# Designing a minibinder for a BadM/Rrf2 regulator

The target is a BadM/Rrf2 family transcriptional regulator from Mycolicibacterium, possibly just one domain of it.

Target sequence: MTLSYGNGHAERSAALFNNRHLVAVVGAIAQIRNNDEFTTRRIAVATSLPDSLVRPVIQRLFTAGILEEVHRSPGPRGATYFRTAEKTGWAELKALCRTVSKGDV

Starting 76-residue minibinder: MSKYLIALIRFLKKQAKYLRRNGADSAEVDEIMRLINAAERRVKAAGSDDAPIYRALYRYLQRLLQRIMRLAARLS

The predicted pose of the binder on its target:
């Protein structure tokens, strides 16, 4: 894995969002085409982060209205599927995180 | 620096409008919007080489973002 984590953008993510991984998670969500739904697992794989570090970020984005729940698989281990919501600032958050990731700050 | 601050301001405005639509305290949201707009005016008035002003505005906007995120958490 050649992706860089824990460098300058993790510190900037922590400073801005009080979470080291939020910027990386937003970046992974941004690569999903056509506003397709996704699970925490898909983002964890894409970011090379444990589910336990991704889940709180997903929950925060859901609480902020950036993500909406689409459905949940049945059963006690059923996954929750999310997608980006309209009119809550997803495009603006994506743009902000892009500038943070490129070190434009 | 100004590109980053403008992006942050745009996000803050969208989040504040979301909070208003979802029942956050209107006086608190109005104050936050006023503060965002004042910061925006200062970002736009600052020269491209005014690094101390940009750093101050960045930290100020960071505090507004944390305030917005806390307010959003209270709605859930």
């Amino acid at each position: 894995m050649t992706l860089s984590y824990g460098n300058g953008h993790a510190e900037r993510s922590a400073a801005l969002f009080n979470n080291r991984h939020l910027v990386a998670v937003v970046g992974a969500i941004a690569q999903i085409r056509n506003n397709d739904e996704f699970t925490t697992r898909r983002i964890a794989v894409a970011t090379s982060l444990p589910d336990s570090l991704v889940r709180p970020v997903i929950q925060r984005l859901f609480t902020a209205g950036i993500l909406e729940e689409v459905h949940r698989s049945p059963g006690p281990r059923g996954a929750t599927y999310f997608r980006t919501a309209e009119k809550t600032g997803w495009a603006e958050l994506k743009a902000l995180c892009r500038t943070v990731s490129k070190g434009d700050v | 620096m100004s590109k980053y601050l403008i992006a942050l301001i745009r996000f803050l405005k969208k989040q504040a409008k979301y909070l208003r639509r979802n029942g956050a305290d209107s006086a608190e949201v109005d104050e936050i919007m006023r503060l965002i707009n004042a910061a925006e005016r200062r970002v736009k008035a600052a020269g491209s080489d005014d690094a101390p002003i940009y750093r101050a505005l960045y930290r100020y906007l960071q505090r507004l973002l944390q305030r917005i995120m806390r307010l959003a958490a209270r709605l859930s």

The site combines the target's helical residues, including Leu16, Phe17, Ala64, Glu92, Leu93 and Leu96, with loops at Gly65–Ile66 and Lys87–Gly89. The binder meets it with its first and third helices. All structures and binding effects here are computed, and none is measured.

Each step changes the current lead, initially the starting design, and is compared with it.

## 1. Ser76Thr

Problem: The binder's C-terminal Ser76 only grazes the target's Thr63. What does Ser76Thr do?

Solution: Predicted binding is essentially unchanged, so serine stays. Thr76 rests against Thr63, but a contact at a loose chain end probably counts for little.

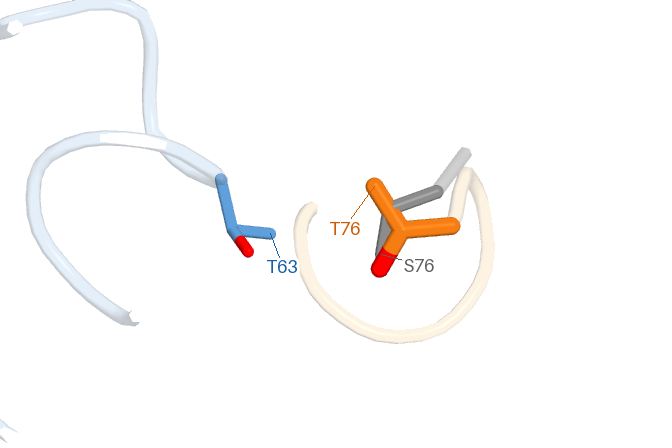
Ser76Thr beside the target's Thr63, with the old side chain gray, the new one orange and target residues blue. The close-ups each come from a single predicted structure, whose polar contacts are dashed; the description keeps to bonds found in a majority of the models.

## 2. Arg21Tyr

Problem: Arg21, in the binder's first helix, hydrogen-bonds to the backbone of the target's Lys87. How does Arg21Tyr compare?

Solution: It ranks worse and is dropped. Tyr21 finds no lasting contact, and packing shifts along the helix. Arginine's long, flexible hydrogen-bond donor probably reaches the loop more easily than a rigid ring.

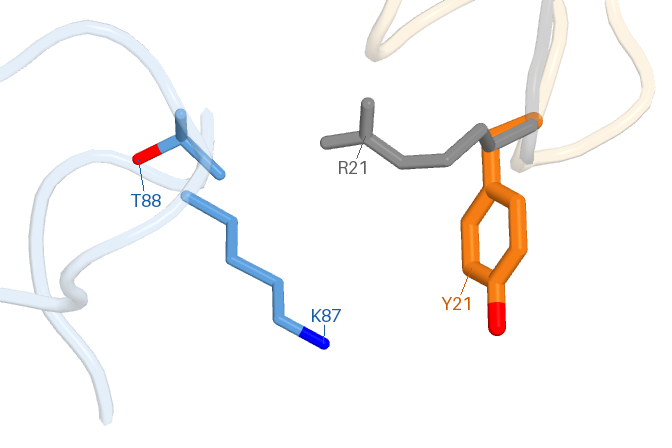
Arg21Tyr with the target's Lys87 and Thr88.

## 3. Gln62Lys

Problem: In the binder's third helix, Gln62 touches the target's Leu16 and hydrogen-bonds to the Ala15 backbone. What follows from Gln62Lys?

Solution: Predicted affinity increases, making this the current lead. Lys62 keeps the hydrogen bond and leans on Ala15. The binder's Tyr58 now meets Leu16 and its Phe11 meets Leu96, while its Arg10 leaves Glu92. A charged donor may suit the backbone carbonyl, and the added hydrophobic packing may help.

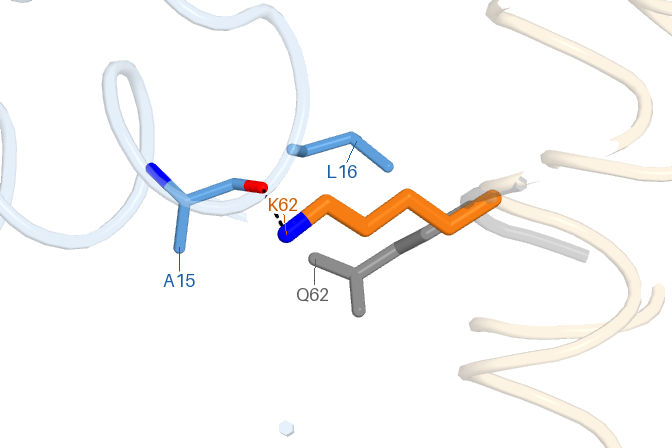
Gln62Lys with the target's Ala15 and Leu16.

## 4. Lys14Glu

Problem: The binder's Lys14, in helix 1, lies against the target's Gly89 and forms a salt bridge with Glu92. What happens with Lys14Glu?

Solution: Predicted binding is reduced, and lysine remains. Glu14 touches the same residues but puts a negative charge beside Glu92, probably turning attraction into repulsion.

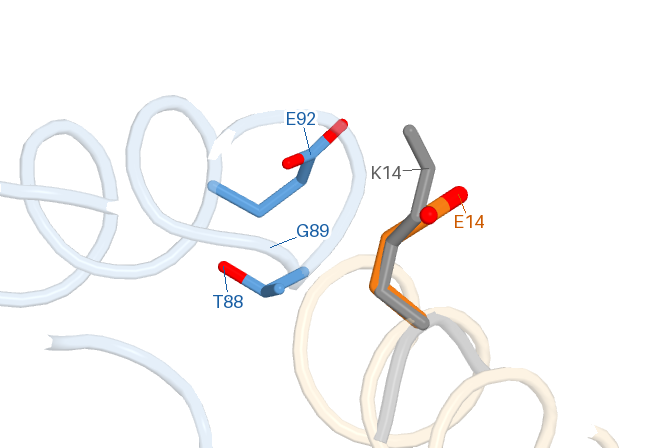
Lys14Glu with the target's Thr88, Gly89 and Glu92.

## 5. Arg21Tyr with Lys62 present

Problem: The binder's Arg21 still bonds to the target's Lys87 backbone. How does Arg21Tyr fare in the current lead?

Solution: It again ranks worse and is discarded. Tyrosine makes no persistent contact in either background, which points to the lost hydrogen bond as the cost.

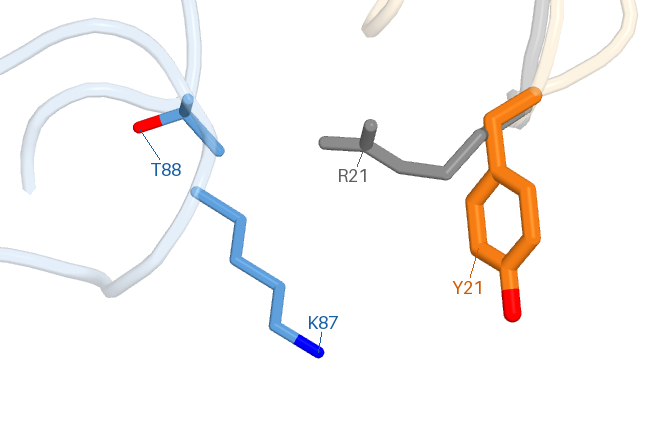
Arg21Tyr with the target's Lys87 and Thr88.

## 6. Gln15Thr

Problem: From helix 1, the binder's Gln15 hydrogen-bonds to the backbones of the target's Ala64 and Thr88. What is the effect of Gln15Thr?

Solution: The variant is far less likely to bind, by the model, and is set aside. It cannot be placed reliably on the target. Threonine may be too short to fill this space, and its branched shape is less comfortable in a helix.

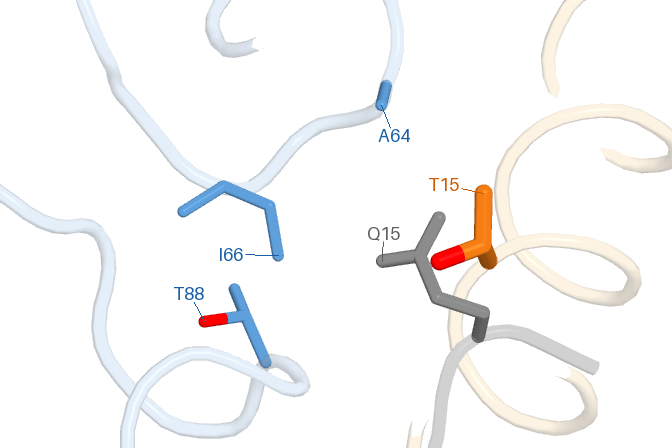
Gln15Thr with the target's Ala64, Ile66 and Thr88.

## 7. Phe11His

Problem: The binder's Phe11, mid-helix 1, sits against the target's Glu92, Leu93 and Leu96. How does Phe11His do?

Solution: Predicted affinity decreases sharply, so phenylalanine stays. The model settles on no convincing arrangement for the complex. Histidine's smaller, polar ring is probably a poor partner for the leucines.

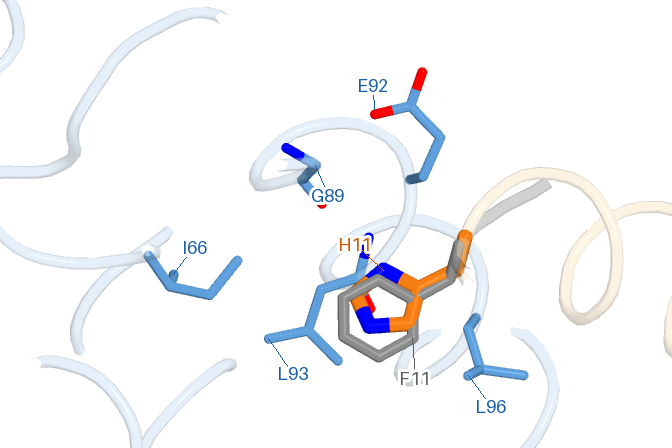
Phe11His, overlaid on the earlier design's pose, with the target's Ile66, Gly89, Glu92, Leu93 and Leu96.

## 8. Tyr4Leu

Problem: Near the start of helix 1, the binder's Tyr4 contacts the target's Leu96, Val100 and Val105. What does Tyr4Leu bring?

Solution: Predicted binding is improved, and the change joins the current lead. Leu4 lies against Thr99 and Val105 instead. The contacts alone don't explain the gain, though a compact, helix-friendly side chain may fit this edge more easily.

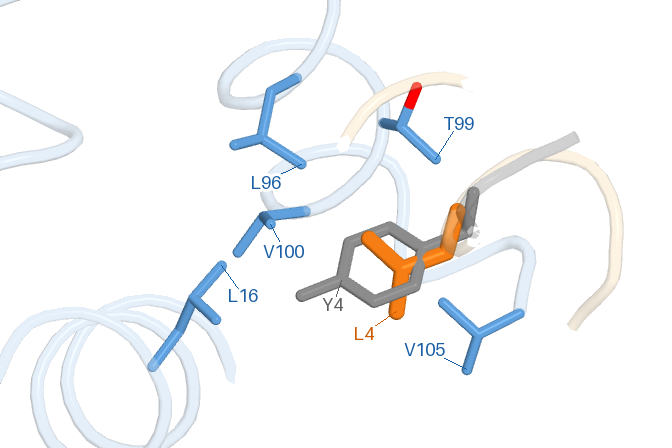
Tyr4Leu with the target's Leu16, Leu96, Thr99, Val100 and Val105.

## 9. Tyr18Trp

Problem: The binder's Tyr18, in helix 1, covers the target's Ala64, Gly65 and Thr88. How does Tyr18Trp compare?

Solution: The two rank about equally, and tyrosine is retained. Trp18 covers the same residues, suggesting that either flat ring suits this surface.

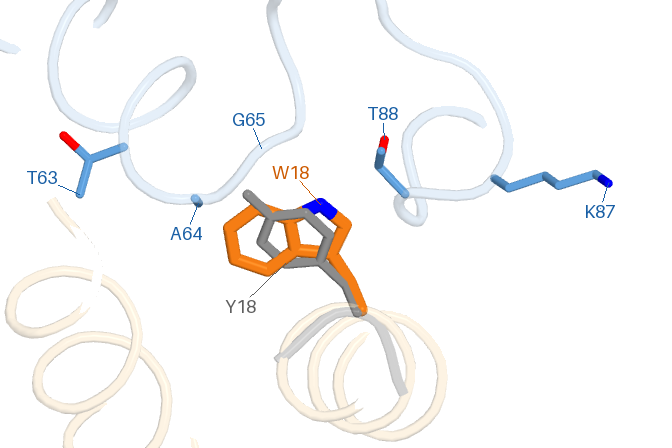
Tyr18Trp with the target's Thr63, Ala64, Gly65, Lys87 and Thr88.

## 10. Leu65Arg

Problem: In helix 3, the binder's Leu65 nestles against the target's Leu16 and Phe17. What comes of Leu65Arg?

Solution: Predicted affinity hardly moves, so leucine stays. Arg65 still touches Phe17 and adds a hydrogen bond to the Leu16 backbone, but approaches the target's positive Arg60. The bond and the repulsion may cancel.

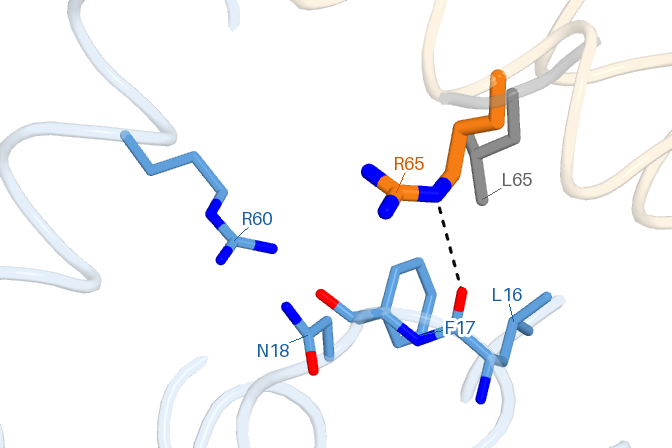
Leu65Arg with the target's Leu16, Phe17, Asn18 and Arg60.

## 11. Leu8Thr

Problem: The binder's Leu8, in helix 1, presses against the target's Leu96. What does Leu8Thr do?

Solution: The design ranks far worse and is abandoned. Thr8 scarcely reaches Leu96. A short, polar side chain likely leaves this hydrophobic patch poorly covered.

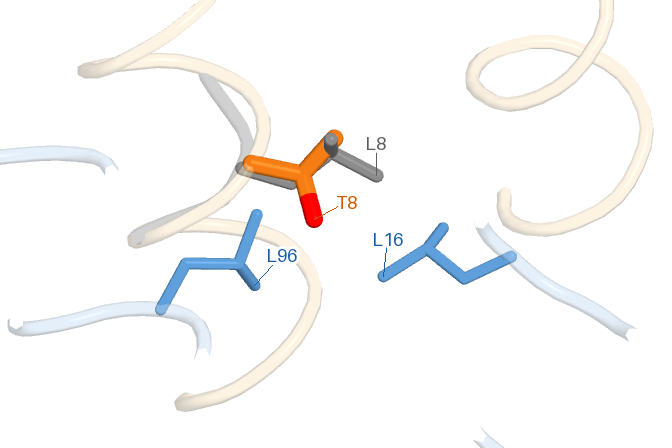
Leu8Thr with the target's Leu16 and Leu96.

## 12. Ser76Gln

Problem: The binder's terminal Ser76 remains in faint contact with the target's Thr63. What about Ser76Gln?

Solution: Predicted binding holds steady, and the change is not kept. Gln76 lies against Thr63 and hydrogen-bonds to its backbone. As with threonine, extra contact here seems to earn little.

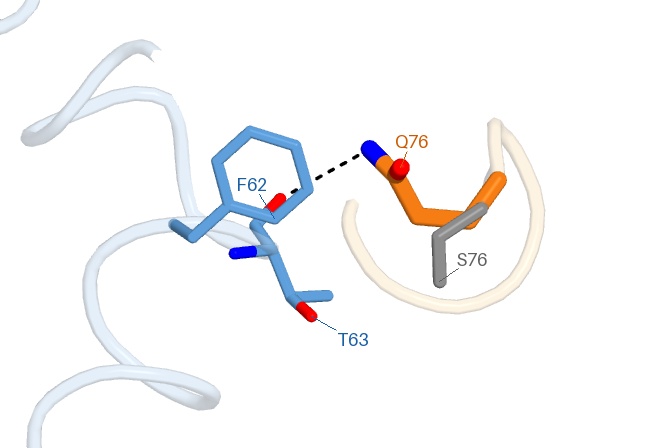
Ser76Gln with the target's Phe62 and Thr63.

## 13. Lys3Ser

Problem: Early in helix 1, the binder's Lys3 brushes the target's Thr99 and Asp104. How does Lys3Ser fare?

Solution: It ranks about the same, leaving the current lead in place. Ser3 only skims Thr99 and Val105, so this position appears peripheral.

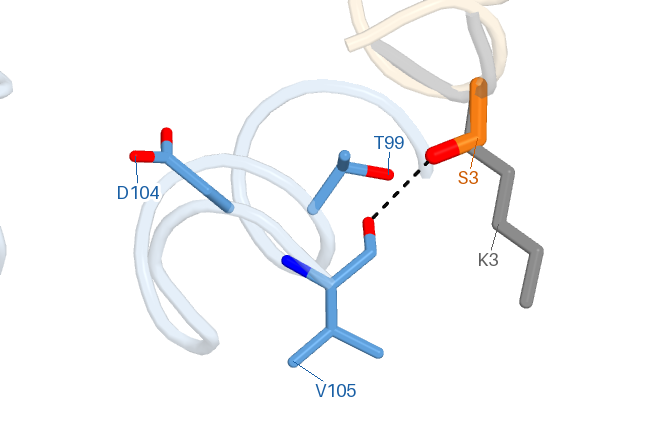
Lys3Ser with the target's Thr99, Asp104 and Val105.

## 14. Tyr18Met

Problem: The binder's Tyr18 lies across the target's Ala64, Gly65 and Thr88. What happens with Tyr18Met?

Solution: Predicted binding is greatly reduced, and tyrosine stays. No dependable bound structure emerges. Since tryptophan is tolerated, this spot probably needs a broad ring, which slender, flexible methionine cannot supply.

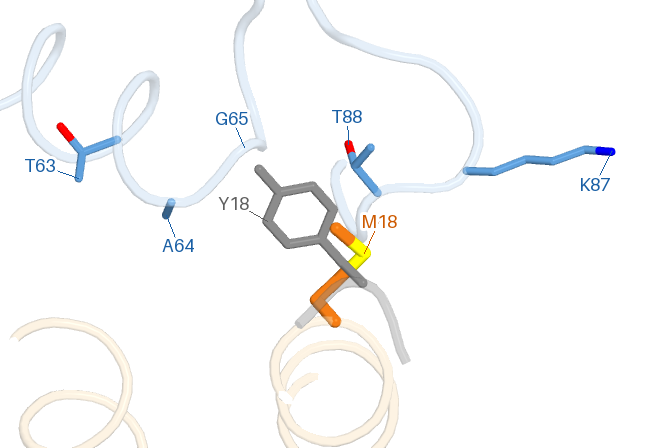
Tyr18Met with the target's Thr63, Ala64, Gly65, Lys87 and Thr88.

## 15. Gln15Glu

Problem: The binder's Gln15 bonds to the target's backbone at Ala64 and Thr88. What is the effect of Gln15Glu?

Solution: Predicted affinity is about level, and glutamine is retained. Glu15 loses those hydrogen bonds and only lightly touches Ala64, Ile66 and Gly89. The binder's Tyr18 also leaves Thr88, and its Leu65 leaves Leu16. The contacts don't explain this tolerance, but the contrast with threonine suggests that length and shape matter more than the bonds.

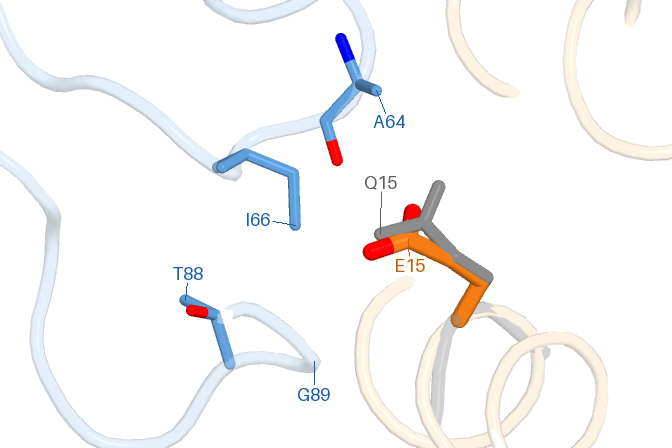
Gln15Glu with the target's Ala64, Ile66, Thr88 and Gly89.

## 16. Met69Tyr

Problem: In helix 3, the binder's Met69 now makes only glancing contact with the target's Arg60 and Ala64. What does Met69Tyr do?

Solution: By the model, the variant is more likely to bind, and it becomes the current lead. Tyr69 settles against Arg60 and Thr63. The binder's Arg21 gains packing on Lys87, while its Tyr18 leaves Ala64 and its Leu65 leaves Leu16. An aromatic face pairs well with arginine, which may explain the gain.

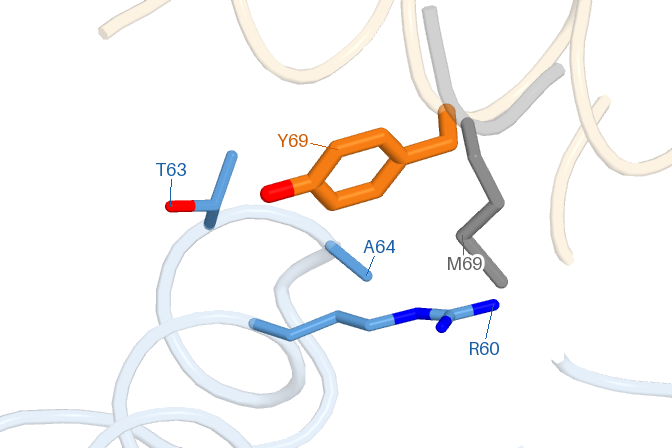
Met69Tyr with the target's Arg60, Thr63 and Ala64.

## What this target wants

The best design carries Tyr4Leu/Gln62Lys/Met69Tyr. It ranks far better than the start, and its predicted interface is confident.

Final sequence: MSKLLIALIRFLKKQAKYLRRNGADSAEVDEIMRLINAAERRVKAAGSDDAPIYRALYRYLKRLLQRIYRLAARLS

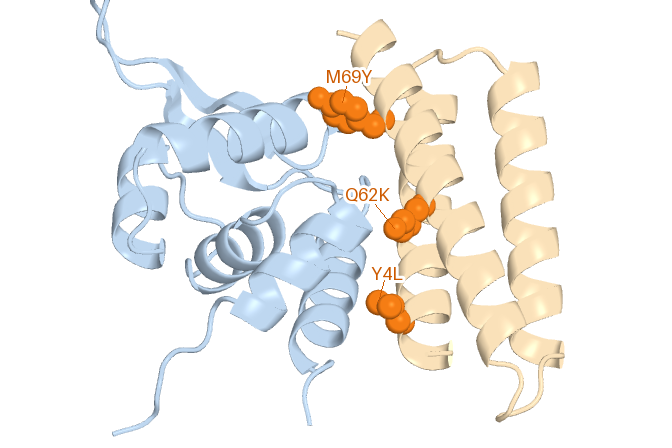
The final complex, with the target pale blue, the binder pale orange and side chains that differ from the start as orange spheres.

The predictions favor a hydrophobic core on the binder's first helix: Leu8 against the target's Leu16 and Leu96, and Phe11 against Ile66, Leu93 and Leu96. Nearby, they favor leucine at binder position 4, a positive Lys14 facing Glu92, glutamine or glutamate at 15, a large aromatic ring at 18, and Arg21 reaching the Lys87 backbone.

On the third helix, they favor Lys62 at the target's Ala15 backbone and Tyr69 against Arg60 and Thr63. Binder position 65 accepts leucine or arginine, while 3 and 76 are indifferent to the changes tried.

The model argues against smaller polar residues at binder positions 8 and 11, negative charge at 14, threonine at 15, methionine at 18 and tyrosine at 21.